The target is a bacterial PIN domain-containing protein: MRLLLDSHAALWWLSDPEKLSDEARLAIASIENEVYLSSASLWEIHLKAGKGKLNIPPSLIDALSEQEIDELKITWKHTERTRTLPLIHLDPFDRLLIAQAQEEGLTLVTRDELIQQYKVPTIKA

The starting binder is a nanobody (VHH): QLQLVESGGGLVQAGGSLRLSCTASGFIFLMGWFRQGPGKEREFVASIYWLLGKTNYADSVKGRFTISRDNAKNTLYLQMNSLKSEDTAVYYCAAARRQSYLSYSDEEAYSYWGKGTRVTVSS

Predicted complex (target, then binder):
């Protein structure tokens, strides 16, 4: 499988993996699976840290690299696809993740129940 | 690779305190302490996820032991207070560089092990 983590799933994997479901932990740990984190998710994390909502150490990117979590860059096709998404979820970060997963054929690892209403494969985080 | 060096063991009276140290050479994802008492199997004591410092404790040591880390020195500590004779054991430092699906309390989650330091609690 090719997995796309949302920001919460990534943070839990790196710092508190017992908060993840057993299914998510097994999927992310499997050597047969590719694991991605969107540049949008890293931006979301840093934005929340700048507002004081998260305490993020400077070693976050090194931790992602050590766990072999690859960057998923944002493309114009990804942003274009967000325009036609049903207005079920209104958060721009989540809408971009859905569009990226649809465009790239990825499975989203998320706990967000609104995302599960879209035509995108999900694993409950 | 990752090398671990423990120190701080010794003889202490019941009710006393000791502080164990373990210095690591390399990247750490998860680090912890296990112990093996005379004639017993090795058991989990405490661990810490390195990035944000989330701690985990065995029920038998909660409230008496405190695990901590110093990122700058790449060093793990175990502060042991209110020691009991049942705490007598060889204490092993253990570490993982990468997350697995295994629990922090599972010895197999840890790929690197120290040689151990002996703690003896006299009555």
């Amino acid at each position: 499988m090719r997995l796309l983590l949302d920001s919460h799933a990534a943070l839990w994997w790196l710092s508190d993996p017992e908060k993840l479901s057993d299914e998510a932990r097994l999927a992310i740990a499997s050597i047969e699976n590719e694991v991605y984190l969107s540049s949008a998710s890293l931006w979301e994390i840093h934005l929340k840290a700048g507002k004081g909502k998260l305490n993020i150490p400077p070693s976050l990117i090194d931790a992602l690299s050590e766990q072999e979590i690859d960057e998923l860059k944002i493309t114009w096709k990804h942003t274009e696809r967000t325009r036609t998404l049903p207005l079920i979820h209104l958060d721009p970060f989540d809408r971009l993740l859905i569009a990226q997963a649809q465009e790239e054929g990825l499975t989203l690892v998320t706990r967000d129940e609104l995302i599960q209403q879209y035509k995108v494969p999900t694993i409950k985080a | 690779q990752l090398q671990l060096v423990e120190s701080g063991g010794g003889l202490v009276q019941a009710g006393g305190s000791l502080r164990l140290s373990c210095t690591a050479s390399g990247f750490i994802f998860l680090m912890g302490w296990f112990r093996q008492g005379p004639g017993k199997e090795r058991e989990f004591v405490a661990s810490i996820y390195w990035l944000l410092g989330k701690t985990n404790y065995a029920d038998s040591v909660k409230g008496r032991f405190t695990i901590s880390r110093d990122n700058a020195k790449n060093t793990l500590y175990l502060q042991m207070n209110s020691l009991k004779s049942e705490d007598t054991a060889v204490y092993y430092c253990a570490a993982a560089r990468r997350q697995s699906y295994l629990s922090y309390s599972d010895e197999e989650a840890y790929s690197y092990w120290g040689k151990g330091t002996r703690v003896t609690v006299s009555s």

The site is largely helical, with a nonpolar patch around target Trp13, Leu14, Pro57 and Ala63, and acids at Asp16, Glu18, Glu66 and Glu68. Binder Phe27, Phe29, Leu51 and Leu52 cover much of the patch, while Lys54, Arg97 and Arg98 form salt bridges. Numbering is sequential along each chain and follows no antibody scheme. Every structure and binding effect described here is predicted by computation, not measured.

## Trial 1: positions 52 and 97

With Leu52→Asp and Arg97→Lys, the binder greatly underperforms the starting design in silico. Leu52 originally rests on target Ser15 and Pro57, and Arg97 pairs with target Glu66, but the variant has no reliable pose. A carboxylate on a leucine's site may be costly to desolvate, though either substitution could be responsible. The starting design remains the incumbent, the best so far.

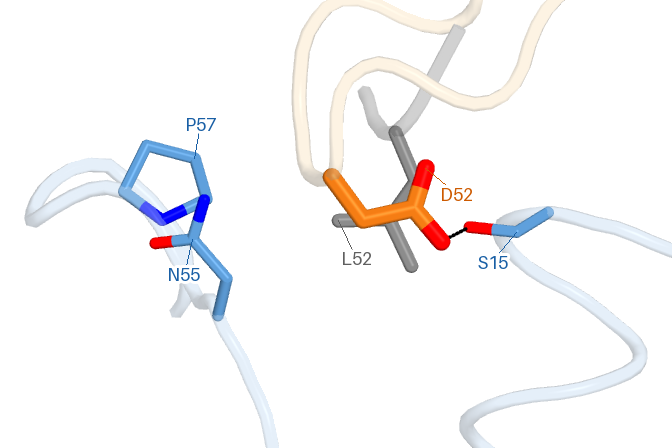
Binder Leu52→Asp beside target Ser15, Asn55 and Pro57, with the old side chain gray, the new one orange and target residues blue. Throughout, dashed lines are the polar contacts of just the one model drawn; the text counts only contacts that most of the models share.

## Trial 2: positions 27 and 52

Phe27→Leu with Leu52→Asn underperforms by a wide margin in silico. In the incumbent, Phe27 lies against target Ala63 and Glu66, and Leu52 against target Ser15 and Pro57. The variant cannot be placed with confidence, plausibly because both substitutions remove nonpolar surface.

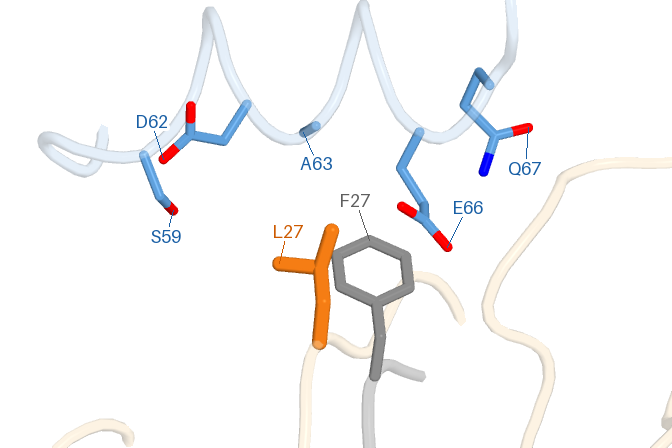
Binder Phe27→Leu near target Ala63, Glu66 and Gln67.

## Trial 3: position 99

Gln99→Leu outperforms the incumbent in silico and is carried forward. The glutamine touches target Trp13 and Pro17; the leucine contacts Trp13, Leu14 and Gln67, keeping the backbone hydrogen bond to Gln67. Binder Phe29 also gains contact with target Ala63, Glu66 and Gln67. Leucine probably suits this nonpolar surface better than an amide, and the main-chain bond needs no polar side chain.

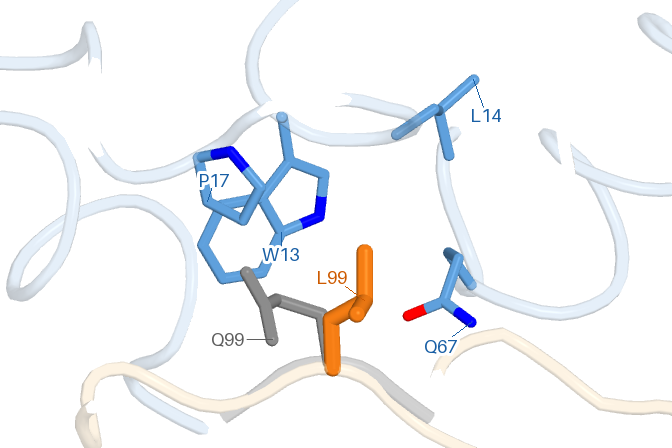
Binder Gln99→Leu among target Trp13, Leu14, Pro17 and Gln67.

## Trial 4: positions 49 and 104

The pair Tyr49→Phe and Tyr104→Phe underperforms in silico. Both tyrosines lean on target Glu18, and Tyr49 hydrogen-bonds to it while also covering target Ser15 and Pro17. Only the hydroxyls are removed, so losing that bond is a reasonable suspect, but there is no dependable pose and the substitutions are not separated.

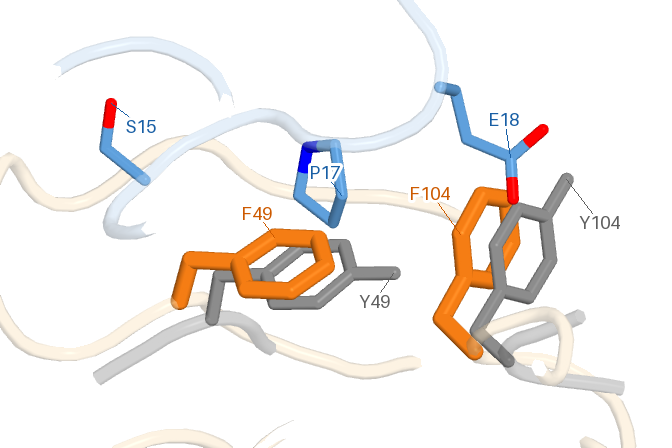
Binder Tyr49→Phe and Tyr104→Phe with target Ser15, Pro17 and Glu18.

## Trial 5: positions 49, 51 and 101

Combining Tyr49→Asn, Leu51→Tyr and Tyr101→Arg gives a design that severely underperforms in silico. It gives up the ring over target Ser15, Pro17 and Glu18 and the ring against target Leu26 and Ala29. It also adds bulk where Leu51 meets target Leu14, Pro57 and Ala63. No convincing complex emerges to show which matters most.

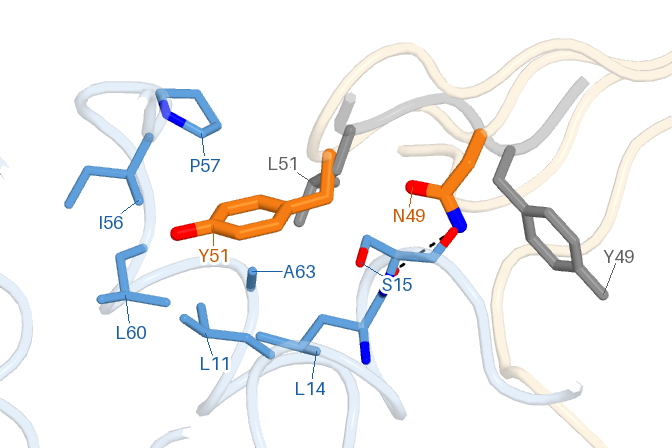
Binder Leu51→Tyr and Tyr49→Asn near target Leu14, Ser15, Pro57 and Ala63.

## Trial 6: positions 51 and 104

In silico, Leu51→Ser with Tyr104→Phe underperforms heavily. Serine is probably too small and polar to replace leucine against target Leu14, Pro57 and Ala63. The binding mode is unresolved, however, and the missing hydroxyl at binder position 104, beside target Glu18, may contribute.

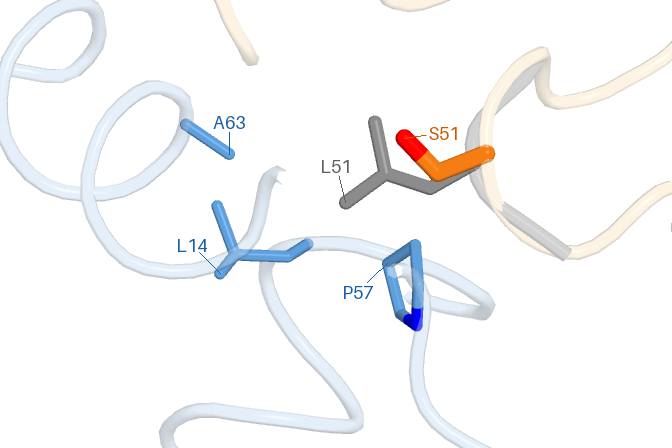
Binder Leu51→Ser, laid onto the earlier design's pose, with target Leu14, Pro57 and Ala63.

## Trial 7: position 98

Arg98→Gln roughly matches the incumbent in silico and is not adopted. The salt bridge to target Glu68 gives way to a hydrogen bond with the backbone of target Glu66. The new bond seems to compensate, suggesting that charge is not essential here.

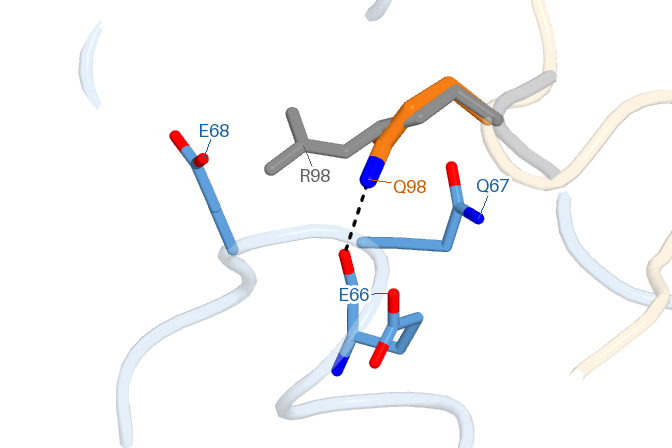
Binder Arg98→Gln beside target Glu66, Gln67 and Glu68.

## Trial 8: positions 52, 101 and 104

A variant carrying Leu52→Val, Tyr101→His and Tyr104→Met greatly underperforms in silico. The original side chains cover target Ser15 and Pro57, Leu26 and Ala29, and Glu18, respectively. Each replacement is smaller, which could loosen several parts of the interface at once, but there is no trustworthy pose to check.

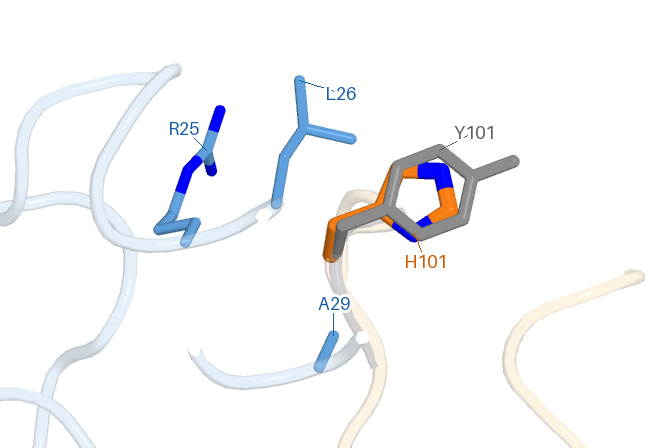
Binder Tyr101→His near target Arg25, Leu26 and Ala29.

## Trial 9: positions 99 and 104

Together, Leu99→Ile and Tyr104→Leu underperform by a large margin in silico. Isoleucine moves the branch closer to the backbone that bonds to target Gln67, while leucine removes the ring lying on target Glu18. Both are hydrophobic, yet the variant finds no clear placement, so shape or aromatic character may matter at one or both positions.

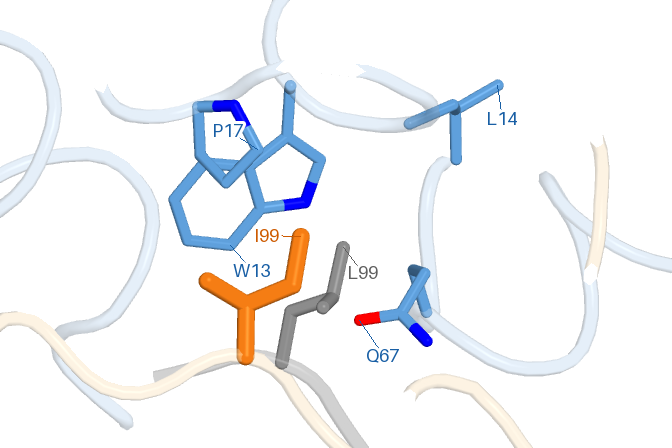
Binder Leu99→Ile with target Trp13, Leu14, Pro17 and Gln67.

## Trial 10: position 98

Arg98→Asn underperforms the incumbent in silico. Asparagine loses the salt bridge to target Glu68 and only grazes Glu66 and Gln67. A methylene shorter than glutamine, it apparently cannot reach the compensating hydrogen bond seen in trial 7.

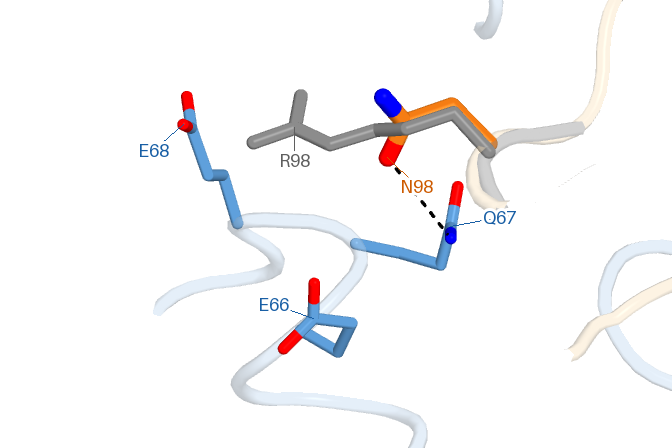
Binder Arg98→Asn beside target Glu66, Gln67 and Glu68.

## Trial 11: position 49

On its own, Tyr49→Leu drastically underperforms in silico. Leucine offers neither a flat ring for target Ser15 and Pro17 nor a hydroxyl for target Glu18, and no reliable pose is found. This isolates Tyr49 as important, probably for both its packing and its hydrogen bond.

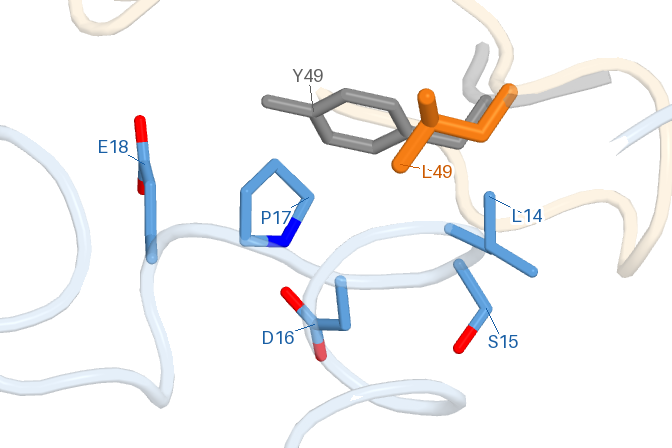
Binder Tyr49→Leu along the target stretch from Leu14 to Glu18.

## Trial 12: positions 52, 98 and 103

The combination of Leu52→Phe, Arg98→Lys and Ser103→Pro outperforms in silico and becomes the incumbent. Phe52 keeps target Ser15 and Pro57 and extends to Leu14 and Ile56, although binder Leu99 loses its own contact with Leu14. Lys98 preserves the salt bridge to target Glu68 and lies along Gln67. Position 103 stays peripheral, brushing target Glu18 instead of Arg25. Broader nonpolar coverage by the ring is an attractive explanation, but no substitution is isolated.

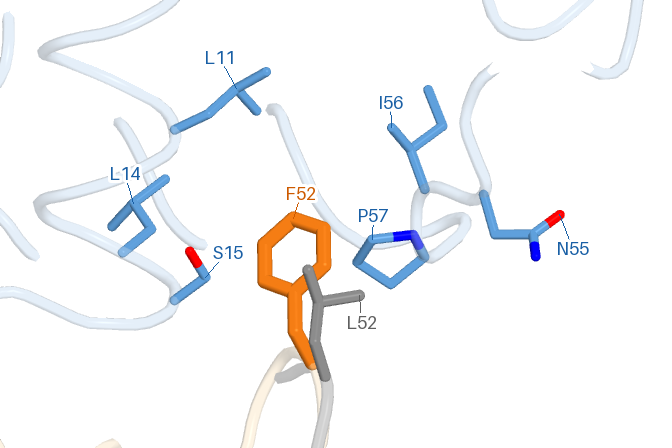
Binder Leu52→Phe among target Leu14, Ser15, Ile56 and Pro57.

## Trial 13: positions 51, 97 and 100

With Leu51→Phe, Arg97→Lys and Ser100→Pro, the design underperforms in silico. Phe51 keeps target Pro57 and Ala63 but trades Leu14 for Ser59 and Leu60. Lys97 retains the backbone hydrogen bond to target Gln67 and loses the salt bridge to Glu66. Pro100, like the serine, only skims target Trp13. The lost bridge, the shifted packing or a stiffer loop could each be the cost.

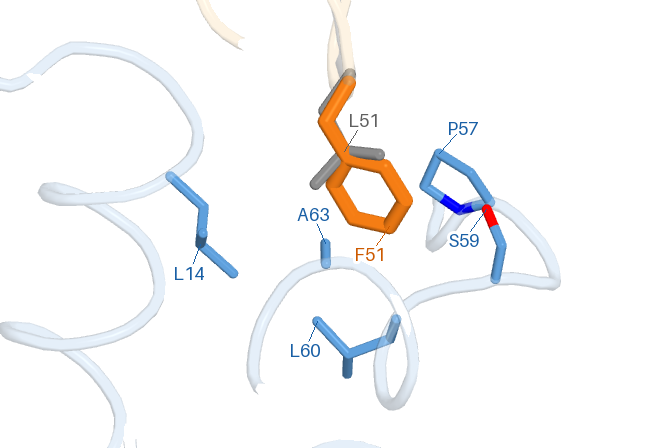
Binder Leu51→Phe with target Leu14, Pro57, Ser59, Leu60 and Ala63.

## Trial 14: position 111

Ser111→Asn performs about level with the incumbent in silico, and the incumbent stays. Neither side chain makes a persistent contact with the target, which fits the lack of effect.

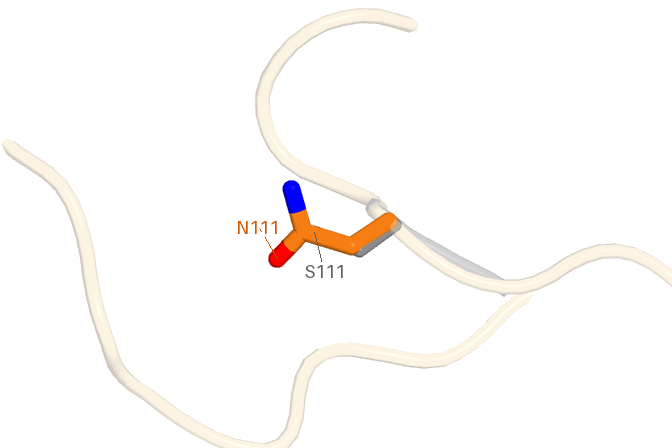
Binder Ser111→Asn, with no target residue close enough to be drawn.

## Trial 15: positions 29 and 111

Phe29→Ala with Ser111→Asn outperforms the incumbent in silico, and both are carried forward. Phe29 contacts target Leu14, Ala63, Glu66 and Gln67, whereas alanine hardly reaches Gln67. Binder Leu99 also stops packing against Gln67, and Asn111 stays off the interface. Because Ser111→Asn alone is neutral, the alanine is the likely source of the gain. The contacts, which only diminish, do not explain it; relief of crowding is one possibility.

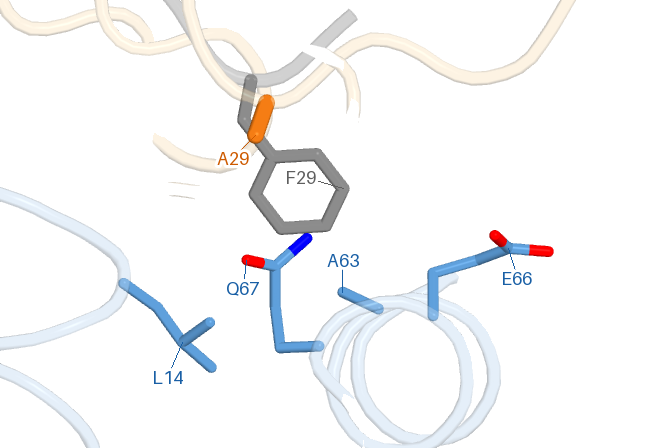
Binder Phe29→Ala near target Leu14, Ala63, Glu66 and Gln67.

## Trial 16: positions 99 and 101

In silico, the pairing of Leu99→Val and Tyr101→Phe underperforms. Val99 keeps target Trp13 and the backbone bond to Gln67, and adds Pro17. Phe101 keeps target Arg25 and Leu26 and adds Ala29, and both it and binder Leu102 gain backbone hydrogen bonds to Arg25. These added contacts leave the decline unexplained.

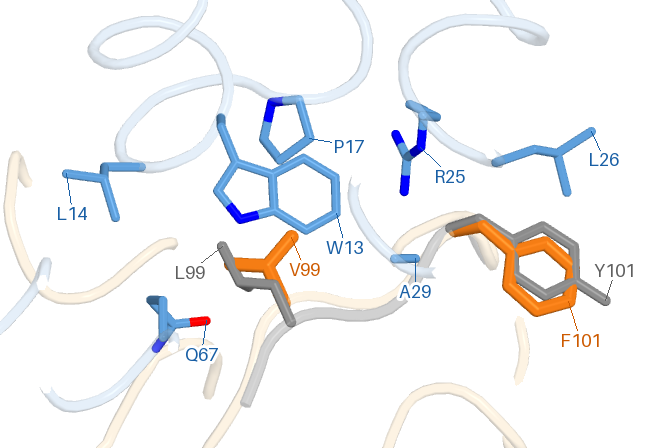
Binder Tyr101→Phe and Leu99→Val with target Trp13, Pro17, Arg25, Leu26, Ala29 and Gln67.

## Trial 17: positions 29, 52 and 98

Ala29→Phe, Phe52→Leu and Lys98→Arg, all returns to starting residues, greatly underperform in silico. Phe29 regains its broad contacts, and Arg98 keeps the bridge to target Glu68. In the incumbent, Phe52 reaches target Leu11 and Leu14; leucine exchanges these for Asn55 and Ile56. Among other shifts, binder Leu99 recovers target Leu14, while binder Tyr104 loses a backbone hydrogen bond to target Glu18. The result agrees with trials 12 and 15 without separating the three positions.

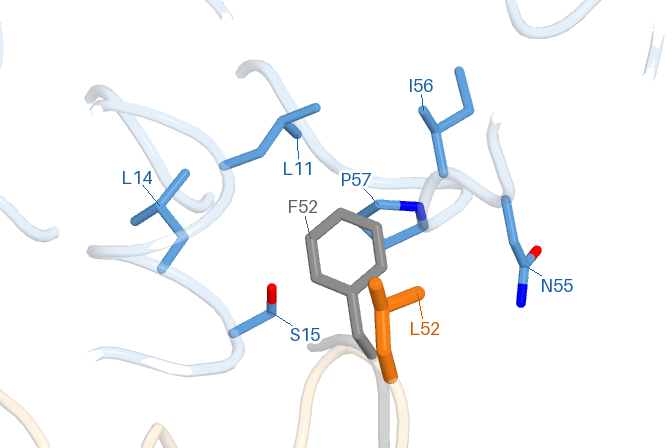
Binder Phe52→Leu among target Leu11, Leu14, Asn55, Ile56 and Pro57.

## Trial 18: positions 49, 99 and 104

A design with Tyr49→Val, Leu99→Tyr and Tyr104→Lys underperforms by a wide margin in silico. Val49 holds only target Ser15, losing Asp16, Pro17 and the hydrogen bond to Glu18. Tyr99 adds contact with target Leu14 and Gln67 and bonds to the Leu14 backbone. Lys104 replaces packing and a backbone bond at target Glu18 with salt bridges to Asp16 and Glu18. Trial 11 makes the loss of Tyr49 a likely contributor, and the new polar contacts do not rescue the design.

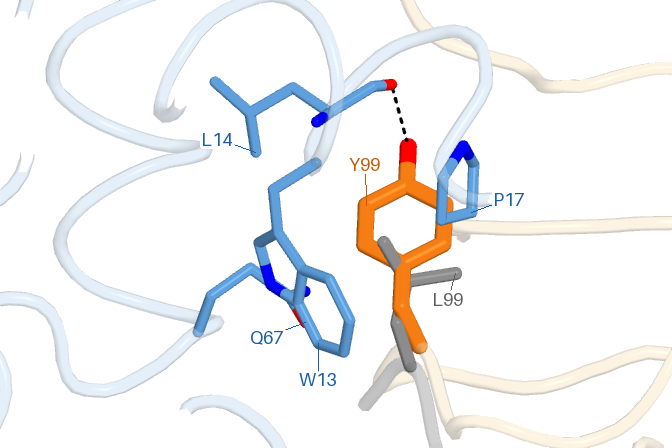
Binder Leu99→Tyr beside target Trp13, Leu14, Pro17 and Gln67.

## The resulting design

The best design is the incumbent from trial 15: QLQLVESGGGLVQAGGSLRLSCTASGFIALMGWFRQGPGKEREFVASIYWLFGKTNYADSVKGRFTISRDNAKNTLYLQMNSLKSEDTAVYYCAAARKLSYLPYSDEEAYNYWGKGTRVTVSS

It carries Phe29→Ala, Leu52→Phe, Arg98→Lys, Gln99→Leu, Ser103→Pro and Ser111→Asn. It far outperforms the starting design in silico, and its interface is predicted with confidence.

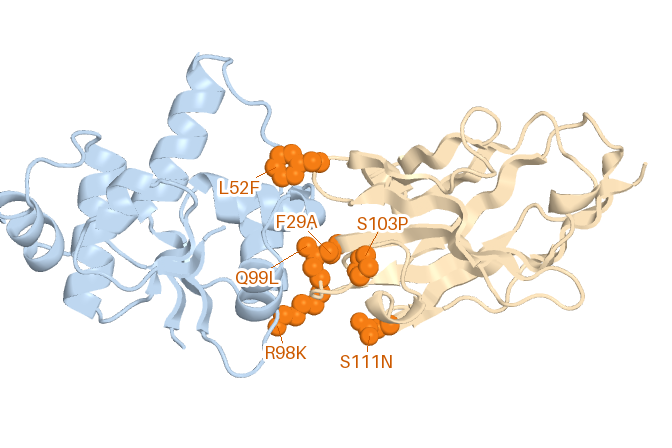
The whole final complex, with the target pale blue, the binder pale orange and side chains that differ from the start as orange spheres.

## What this target wants

The predictions favor a fitted nonpolar core. Binder Leu51 and Phe52 cover the patch around target Leu14 and Pro57, and binder Leu99 sits on target Trp13 while its backbone bonds to Gln67. Of these, only Leu99 is shown to help by a single substitution. Binder Phe27 covers target Ala63 and Glu66, and binder Tyr101 covers target Arg25 and Leu26. At binder position 29, small alanine appears preferable to phenylalanine.

Along the target's Ser15 to Glu18 stretch, the predictions favor tyrosine at binder position 49, offering both a ring and a hydrogen bond to Glu18. Tyr104 is also worth keeping, though it is only ever changed alongside other residues. Binder Lys54, Arg97 and Lys98 meet target Asp16, Glu66 and Glu68, respectively. Position 98 seems to need polar reach more than charge, since glutamine serves and asparagine falls short.

The predictions argue against replacing Tyr49 and, less directly because the substitutions come in groups, against small polar residues at binder positions 51 and 52, lysine at 97 and β-branched residues at 99. Extra contacts alone are a poor guide to predicted binding on this surface.